# Mutating a nanobody against ribonuclease P protein component 1

The target was ribonuclease P protein component 1 from *Cuniculiplasma divulgatum*.

Target sequence: MVYNIYGEEYLGRKITVLNSKNRQLLGVTGIVVKETKNMFSIEKSDMVRQIPKDSCDFNVNVEGTNYLIKGNLIRYRPENRLKELRKINKNLRRMN

Starting nanobody, numbered sequentially along the chain: EVQLVESGGGLVQAGGSLRLSCVASGITFSRAVMAWYRQPPGNERDWVATIYLRSTKYADSVKGRFTVSRDNAKNTLYLQMNSLEPEDTATYYCWDVNNQIWGQGTLVTVSS

The two are predicted to dock like this:
Amino acid sequence: MVYNIYGEEYLGRKITVLNSKNRQLLGVTGIVVKETKNMFSIEKSDMVRQIPKDSCDFNVNVEGTNYLIKGNLIRYRPENRLKELRKINKNLRRMN
Amino acid sequence: EVQLVESGGGLVQAGGSLRLSCVASGITFSRAVMAWYRQPPGNERDWVATIYLRSTKYADSVKGRFTVSRDNAKNTLYLQMNSLEPEDTATYYCWDVNNQIWGQGTLVTVSS
Repeated sequence: MVYNIYGEEYLGRKITVLNSKNRQLLGVTGIVVKETKNMFSIEKSDMVRQIPKDSCDFNVNVEGTNYLIKGNLIRYRPENRLKELRKINKNLRRMN
Repeated sequence: EVQLVESGGGLVQAGGSLRLSCVASGITFSRAVMAWYRQPPGNERDWVATIYLRSTKYADSVKGRFTVSRDNAKNTLYLQMNSLEPEDTATYYCWDVNNQIWGQGTLVTVSS
């Protein structure tokens, strides 16, 4: 079974905004403390920020390995994302 | 102490090429997530490219023209810029994503 970062649980992971339509978000990093369909809430230094998934690309660190993910492909509630992996993978192939 | 030092910027005519270098010290470079950003005059910093291991990603505005690469033996990140346009004029920065460390920048000016 091939590991697929798009099926991973992001809660508790360190993420960093690599690209965003809102340039104020570039480089913002923190630990995911909440995830909704459209947003991550990330915490750094006791500050929590809301980061939209749709307009951003991310680096996600999972157990020391880094993954580059497209935020517009993960606009699902976390409990539903595994069910949507086929659709996510189809969209990834179209973009590459 | 982590340090990133960019070089290779300069004046070039439209259609020309430049290769930028970013020398890293104080990090485990082979496992680093490294990126290039650029800041056009009077504007905010924009993402250009990211490299991690053999994986690369590019902004749409530079795909096909720019190539990010690295030489782990020299702890050096590269940006090969071809088919340069005046819109590519900017200060180019390298960035260590996980350590949140920026270089000082190197200026690229593309004249028409």

All structures and binding changes below are computed predictions, not experimental observations.

## Step 1: V97S

The nanobody's V97, in CDR3, packed against target T16, L18 and N59. With serine there, predicted binding was far weaker, and the starting design remained the parent. No reliable pose emerged, probably because a small polar side chain could not cover that partly hydrophobic patch.

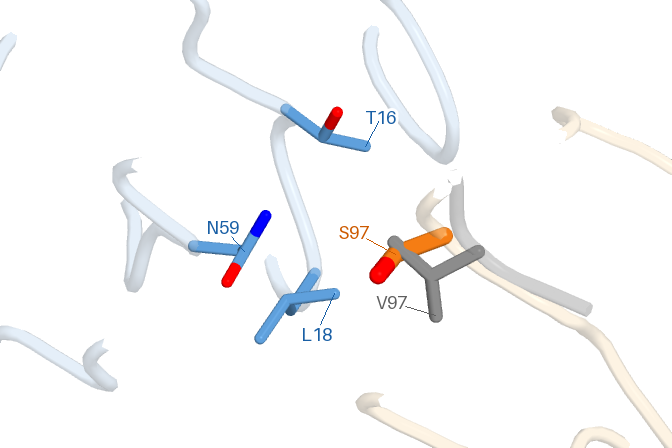
V97S near target T16, L18 and N59, with the old side chain gray, the new one orange and target residues blue. In every panel, a dashed line is a polar contact in that particular model; the text follows the consensus of the predictions, so the two can differ.

## Step 2: S55V

S55, in CDR2, only grazed target L68. Valine raised the predicted affinity, and this variant became the parent. The contact stayed marginal, so it does not explain the gain.

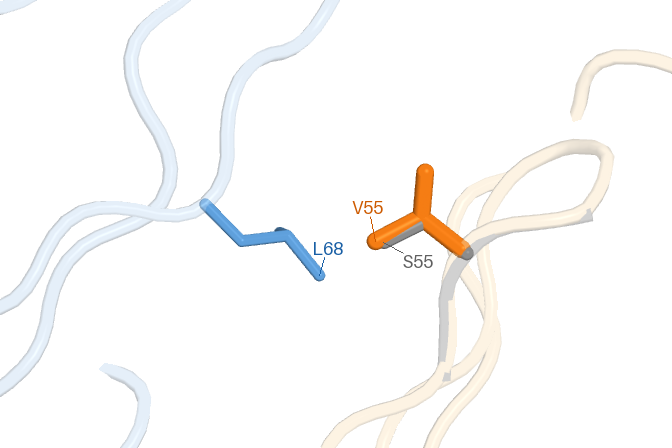
S55V beside target L68.

## Step 3: Y52L

Y52, in CDR2, lay against target N66 and hydrogen-bonded to its backbone. The leucine variant was much less likely to bind, by the model, and was dropped. It had no dependable pose. Leucine's side chain cannot hydrogen-bond, and perhaps nothing in this parent made up for that.

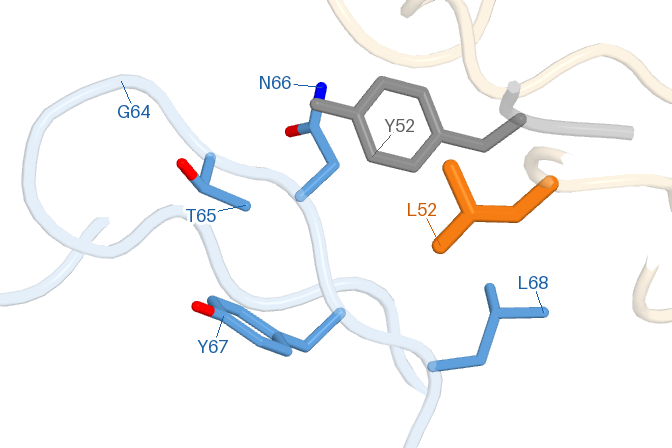
Y52L with target G64 through L68.

## Step 4: V33P/Y52H/K57L/N98Y

V33 (CDR1), Y52 and N98 (CDR3) all met target N66, the first by packing and the others with hydrogen bonds. K57 (CDR2) rested on target L68. The modelled interface deteriorated sharply, so the parent stayed. The model could not place this variant with confidence. Changing several of N66's partners at once may have been too disruptive, but no single mutation can be blamed.

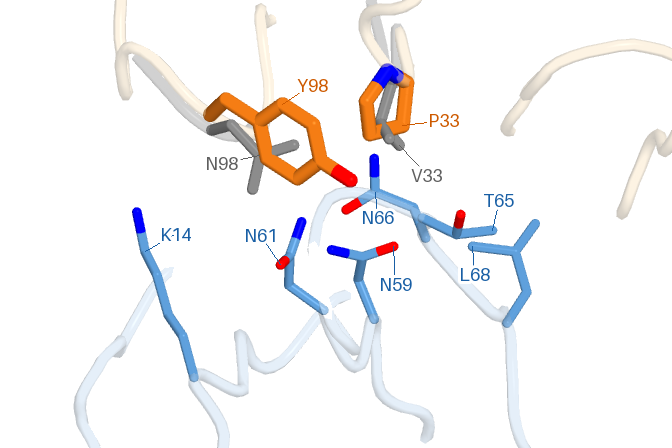
N98Y and V33P overlaid on the parent's pose, near target K14, N59 and N66.

## Step 5: V33N/T50L/Y52E/N98Y

This set changed the same partners of target N66, plus T50, a CDR2 residue packed against target L68. It badly underperformed in silico and was discarded. The pose was uncertain, and the mutations' effects cannot be separated.

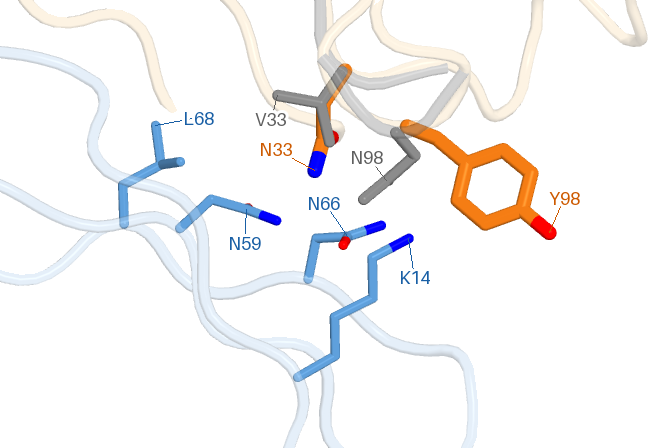
N98Y and V33N overlaid on the parent's pose, near target K14, N59, N66 and L68.

## Step 6: V33T

Threonine kept the branched shape of V33, which packed on target N66, but replaced a methyl with a hydroxyl. Predicted affinity was much lower, and valine stayed. No convincing pose was found. Possibly the hydroxyl could not reach a hydrogen-bond partner in these surroundings.

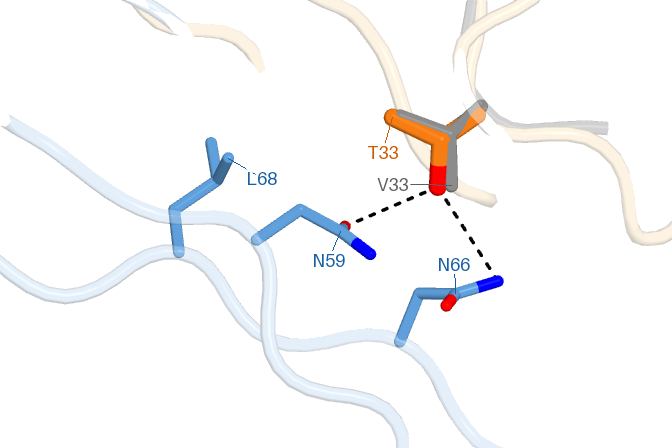
V33T near target N59, N66 and L68.

## Step 7: Y52I

Isoleucine replaced the tyrosine that lay on target N66 and bonded to its backbone. Predicted binding was far weaker than the parent's, and the change was rejected. The complex was poorly defined, plausibly because both the ring packing and the hydroxyl were gone.

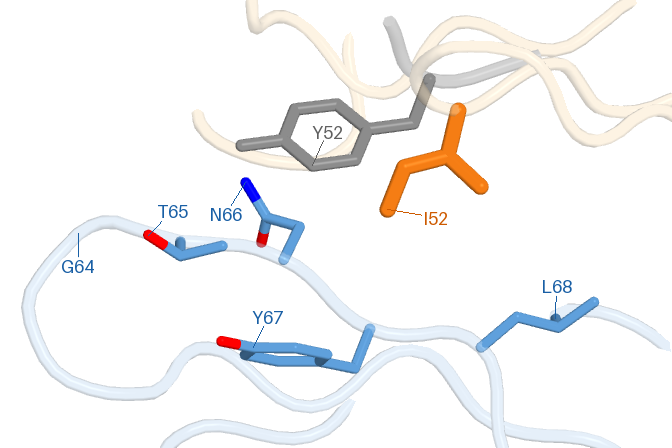
Y52I with target G64 through L68.

## Step 8: L53G

L53, in CDR2, had no persistent contact with the target. The glycine variant was far less likely to bind, by the model, and was set aside. It lacked a trustworthy pose. Contacts do not explain this, though glycine may have changed the shape of the loop carrying Y52.

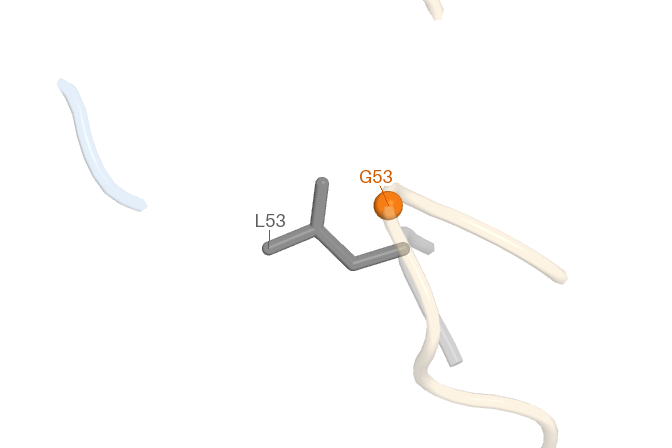
L53G, with no target residue close enough to draw.

## Step 9: A32P

A32, in CDR1, also made no steady contact with the target. With proline, the modelled interface deteriorated severely, so alanine stayed. No reliable pose remained. Proline restricts the backbone and removes its NH, which could have displaced the neighbouring V33.

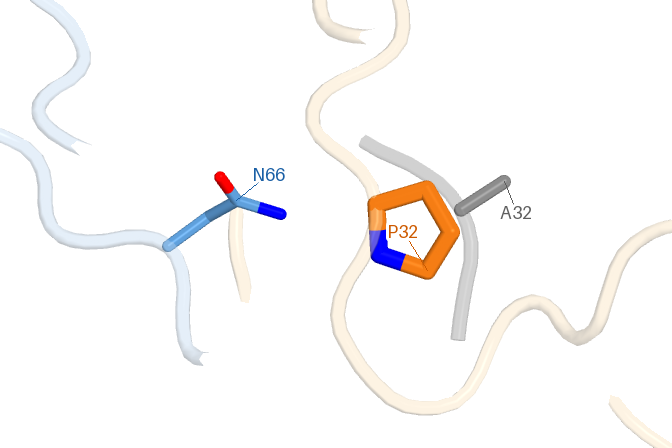
A32P near target N66.

## Step 10: V97L

In this parent, V97 packed on target T16 and L18. Leucine gave much lower predicted affinity and was not kept. The model found no secure placement. Since the smaller serine had also lost, the site probably suits valine's compact shape as well as its hydrophobicity.

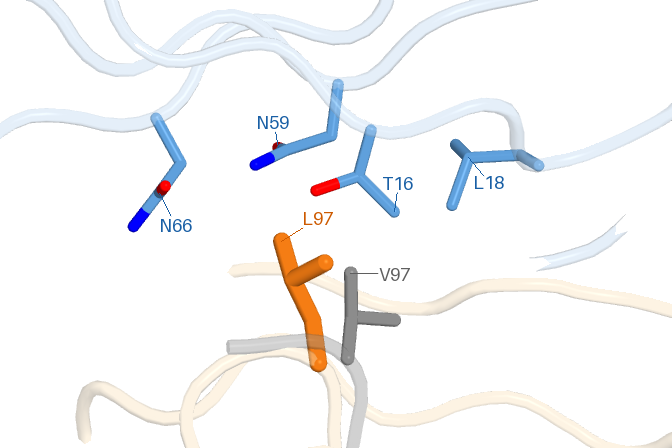
V97L overlaid on the parent's pose, near target T16, L18, N59 and N66.

## Step 11: Y52Q

Glutamine offered a flexible amide in place of the tyrosine that packed and hydrogen-bonded at target N66. It underperformed the parent in silico by a wide margin and was dropped. With no clear pose, the likely lesson is that hydrogen-bonding ability alone could not replace the ring's packing.

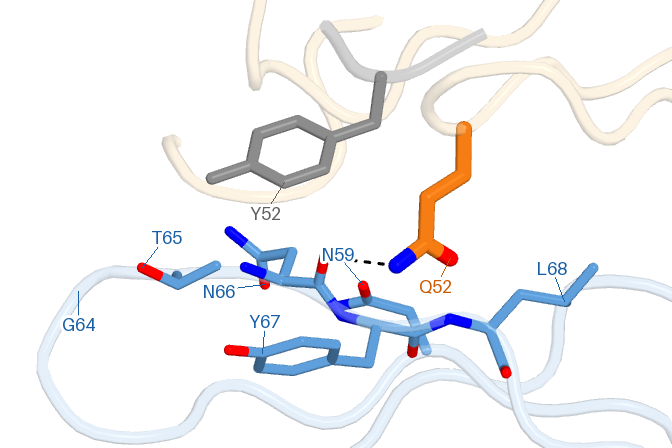
Y52Q with target N59 and G64 through L68.

## Step 12: V33I/Y52W/W95F/N98S

Here V33, Y52 and N98 around target N66 changed along with W95, a CDR3 residue lying on target T16 and G27. Predicted binding was much weaker, and the parent was retained. The pose was unreliable. Larger side chains at 33 and 52 might have crowded N66, but this combination cannot show which mutation was responsible.

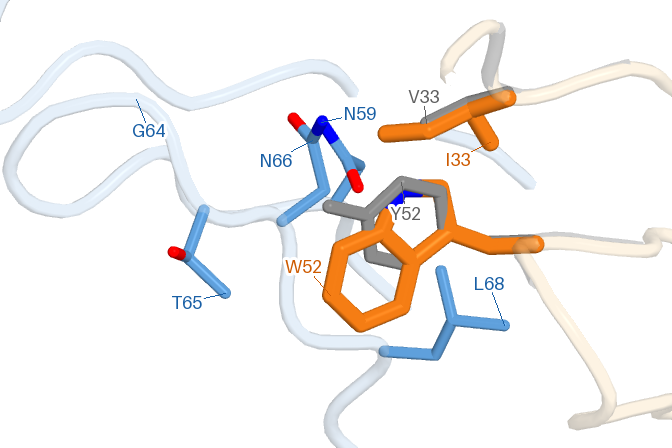
Y52W and V33I overlaid on the parent's pose, near target N59, N66 and L68.

## Step 13: K57H

K57 packed against target L68. The histidine variant had lower predicted affinity, so lysine stayed. H57 still touched L68, but T50 lost its packing there, W95 lost target T16, and N98 lost its hydrogen bond to target N66. The rigid ring may have nudged the nanobody out of position.

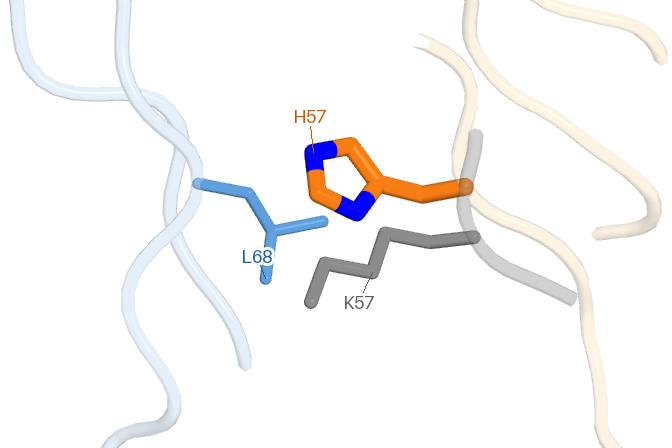
K57H beside target L68.

## Step 14: Y52N

Asparagine put a short amide where Y52 had covered target N66 and bonded to its backbone. By the model, this variant was much less likely to bind, and it was discarded. It had no settled pose, probably because asparagine offered too little nonpolar surface.

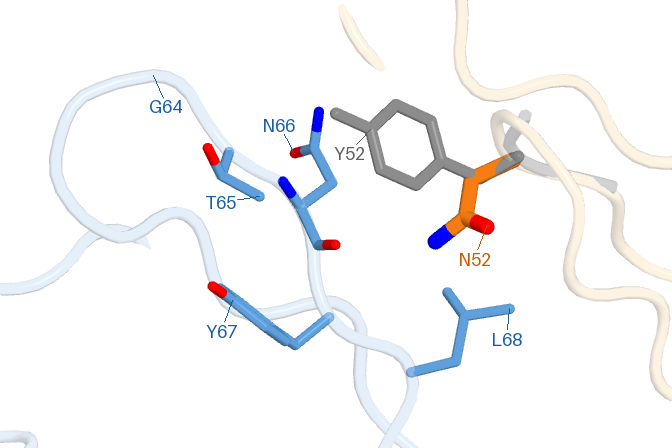
Y52N overlaid on the parent's pose, with target G64 through L68.

## Step 15: W95F

W95, which lay on target T16 and G27, was now changed by itself. The modelled interface improved, and this variant became the parent. F95 kept the G27 contact but not the T16 one. The smaller ring may have sat more easily against the backbone exposed at that glycine, although the contacts alone do not explain the gain.

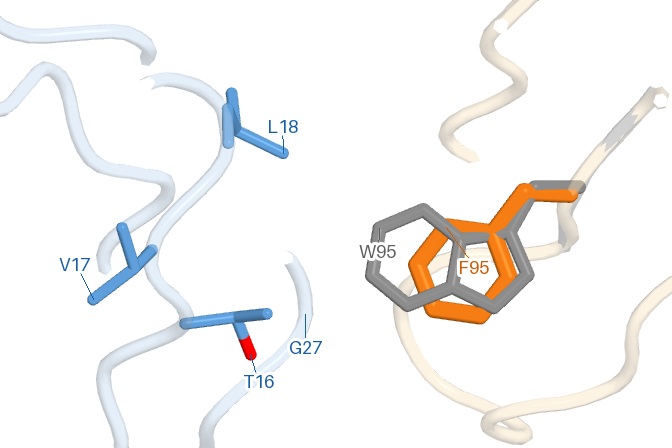
W95F near target T16, V17, L18 and G27.

## Step 16: Y52L

Leucine was tried again, now in the F95 parent, where Y52 still packed and hydrogen-bonded at target N66. Predicted affinity was far lower, and tyrosine stayed. This time there was a pose: L52 packed on target N66, Y67 and L68, and framework D46 gained packing against target R23. The broader contact apparently did not offset the lost hydrogen bond to N66's backbone.

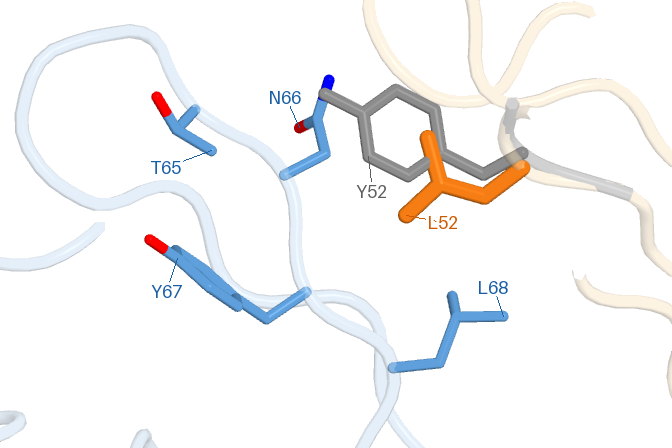
Y52L with target T65 through L68.

## Step 17: Y52E

Glutamate replaced Y52 and its contacts with target N66. The variant heavily underperformed in silico, leaving the parent unchanged. No credible pose appeared. A negative charge was probably a poor match for the uncharged stretch from N66 to L68.

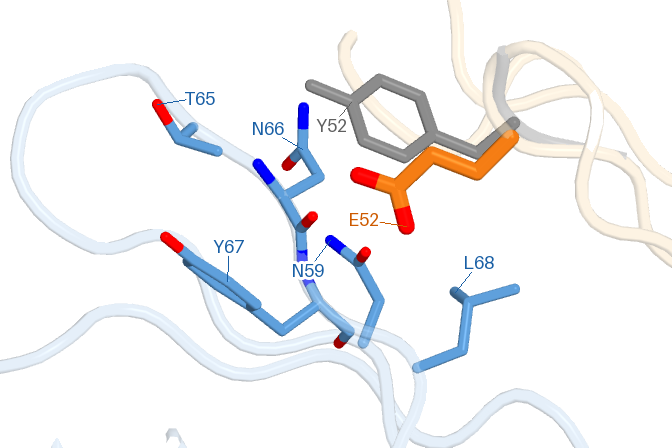
Y52E overlaid on the parent's pose, with target N59 and T65 through L68.

## Step 18: V33T/Y52L/L53G/K57T

In this parent, V33 packed on target N59 and N66, and Y52 held N66 as before. L53 had no lasting contact, and K57 only brushed target L68 and N96. Predicted binding was stronger, and all four mutations were kept.

T33 hydrogen-bonded to N59 and N66 while still packing on N59, and L52 spread across N66, Y67 and L68. The backbone of the nanobody's R31 gained a hydrogen bond to N66, while G53 and T57 made no steady contact. CDR3 gave up hydrogen bonds from the N98 backbone to target K14 and from Q100 to the backbone of target G27.

V33T, Y52L and L53G had each lost heavily alone, so their effects seem to depend on context. Plausibly, leucine let CDR1 approach N66, where T33 and R31 made up for tyrosine's hydrogen bond. K57T was never tested alone, and the credit belongs to the set.

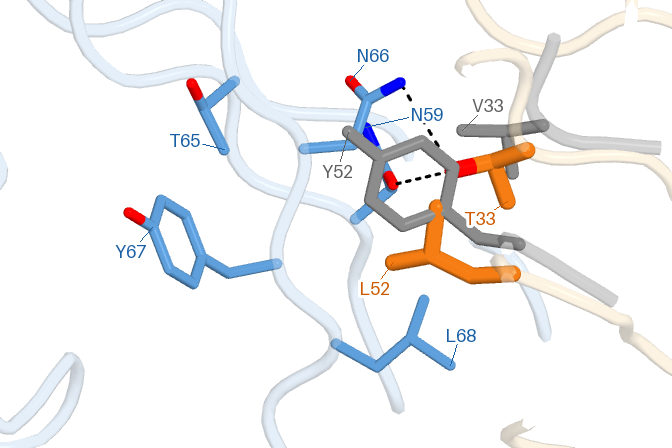
Y52L and V33T with target N59 and T65 through L68.

## The best design

The step 18 variant, carrying V33T/Y52L/L53G/S55V/K57T/W95F, was the best overall. It far outperformed the starting nanobody in silico and had a confidently modelled interface.

Final sequence: EVQLVESGGGLVQAGGSLRLSCVASGITFSRATMAWYRQPPGNERDWVATILGRVTTYADSVKGRFTVSRDNAKNTLYLQMNSLEPEDTATYYCFDVNNQIWGQGTLVTVSS

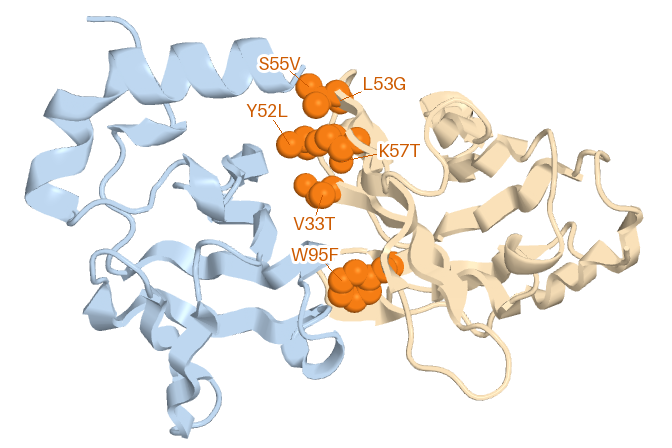
The final complex, with the target pale blue, the nanobody pale orange and changed side chains as orange spheres.

## What this target wants

The predictions favor polar partners for target N59 and N66, supplied by the nanobody's T33 and, at N66, by N98 and the R31 backbone. Beside these they favor nonpolar packing: L52 across target N66 to L68, T50 on L68, a compact V97 on T16, L18 and N59, and phenylalanine over tryptophan at 95, against G27. Valine was also preferred to serine at the peripheral position 55.

The framework contributed too, though it was never varied. D46 formed a salt bridge with target R23, and E44 packed on that arginine. W47 lay on target N19, while Y37 hydrogen-bonded to the backbone of target L18 and packed on L26.

The predictions argue against serine or leucine at 97, proline at 32, histidine at 57, and lone replacements of Y52, whether polar, charged or aliphatic. They favor T33, L52 and G53 only as a group, tested with T57 and F95 present, so avoid transferring them one at a time.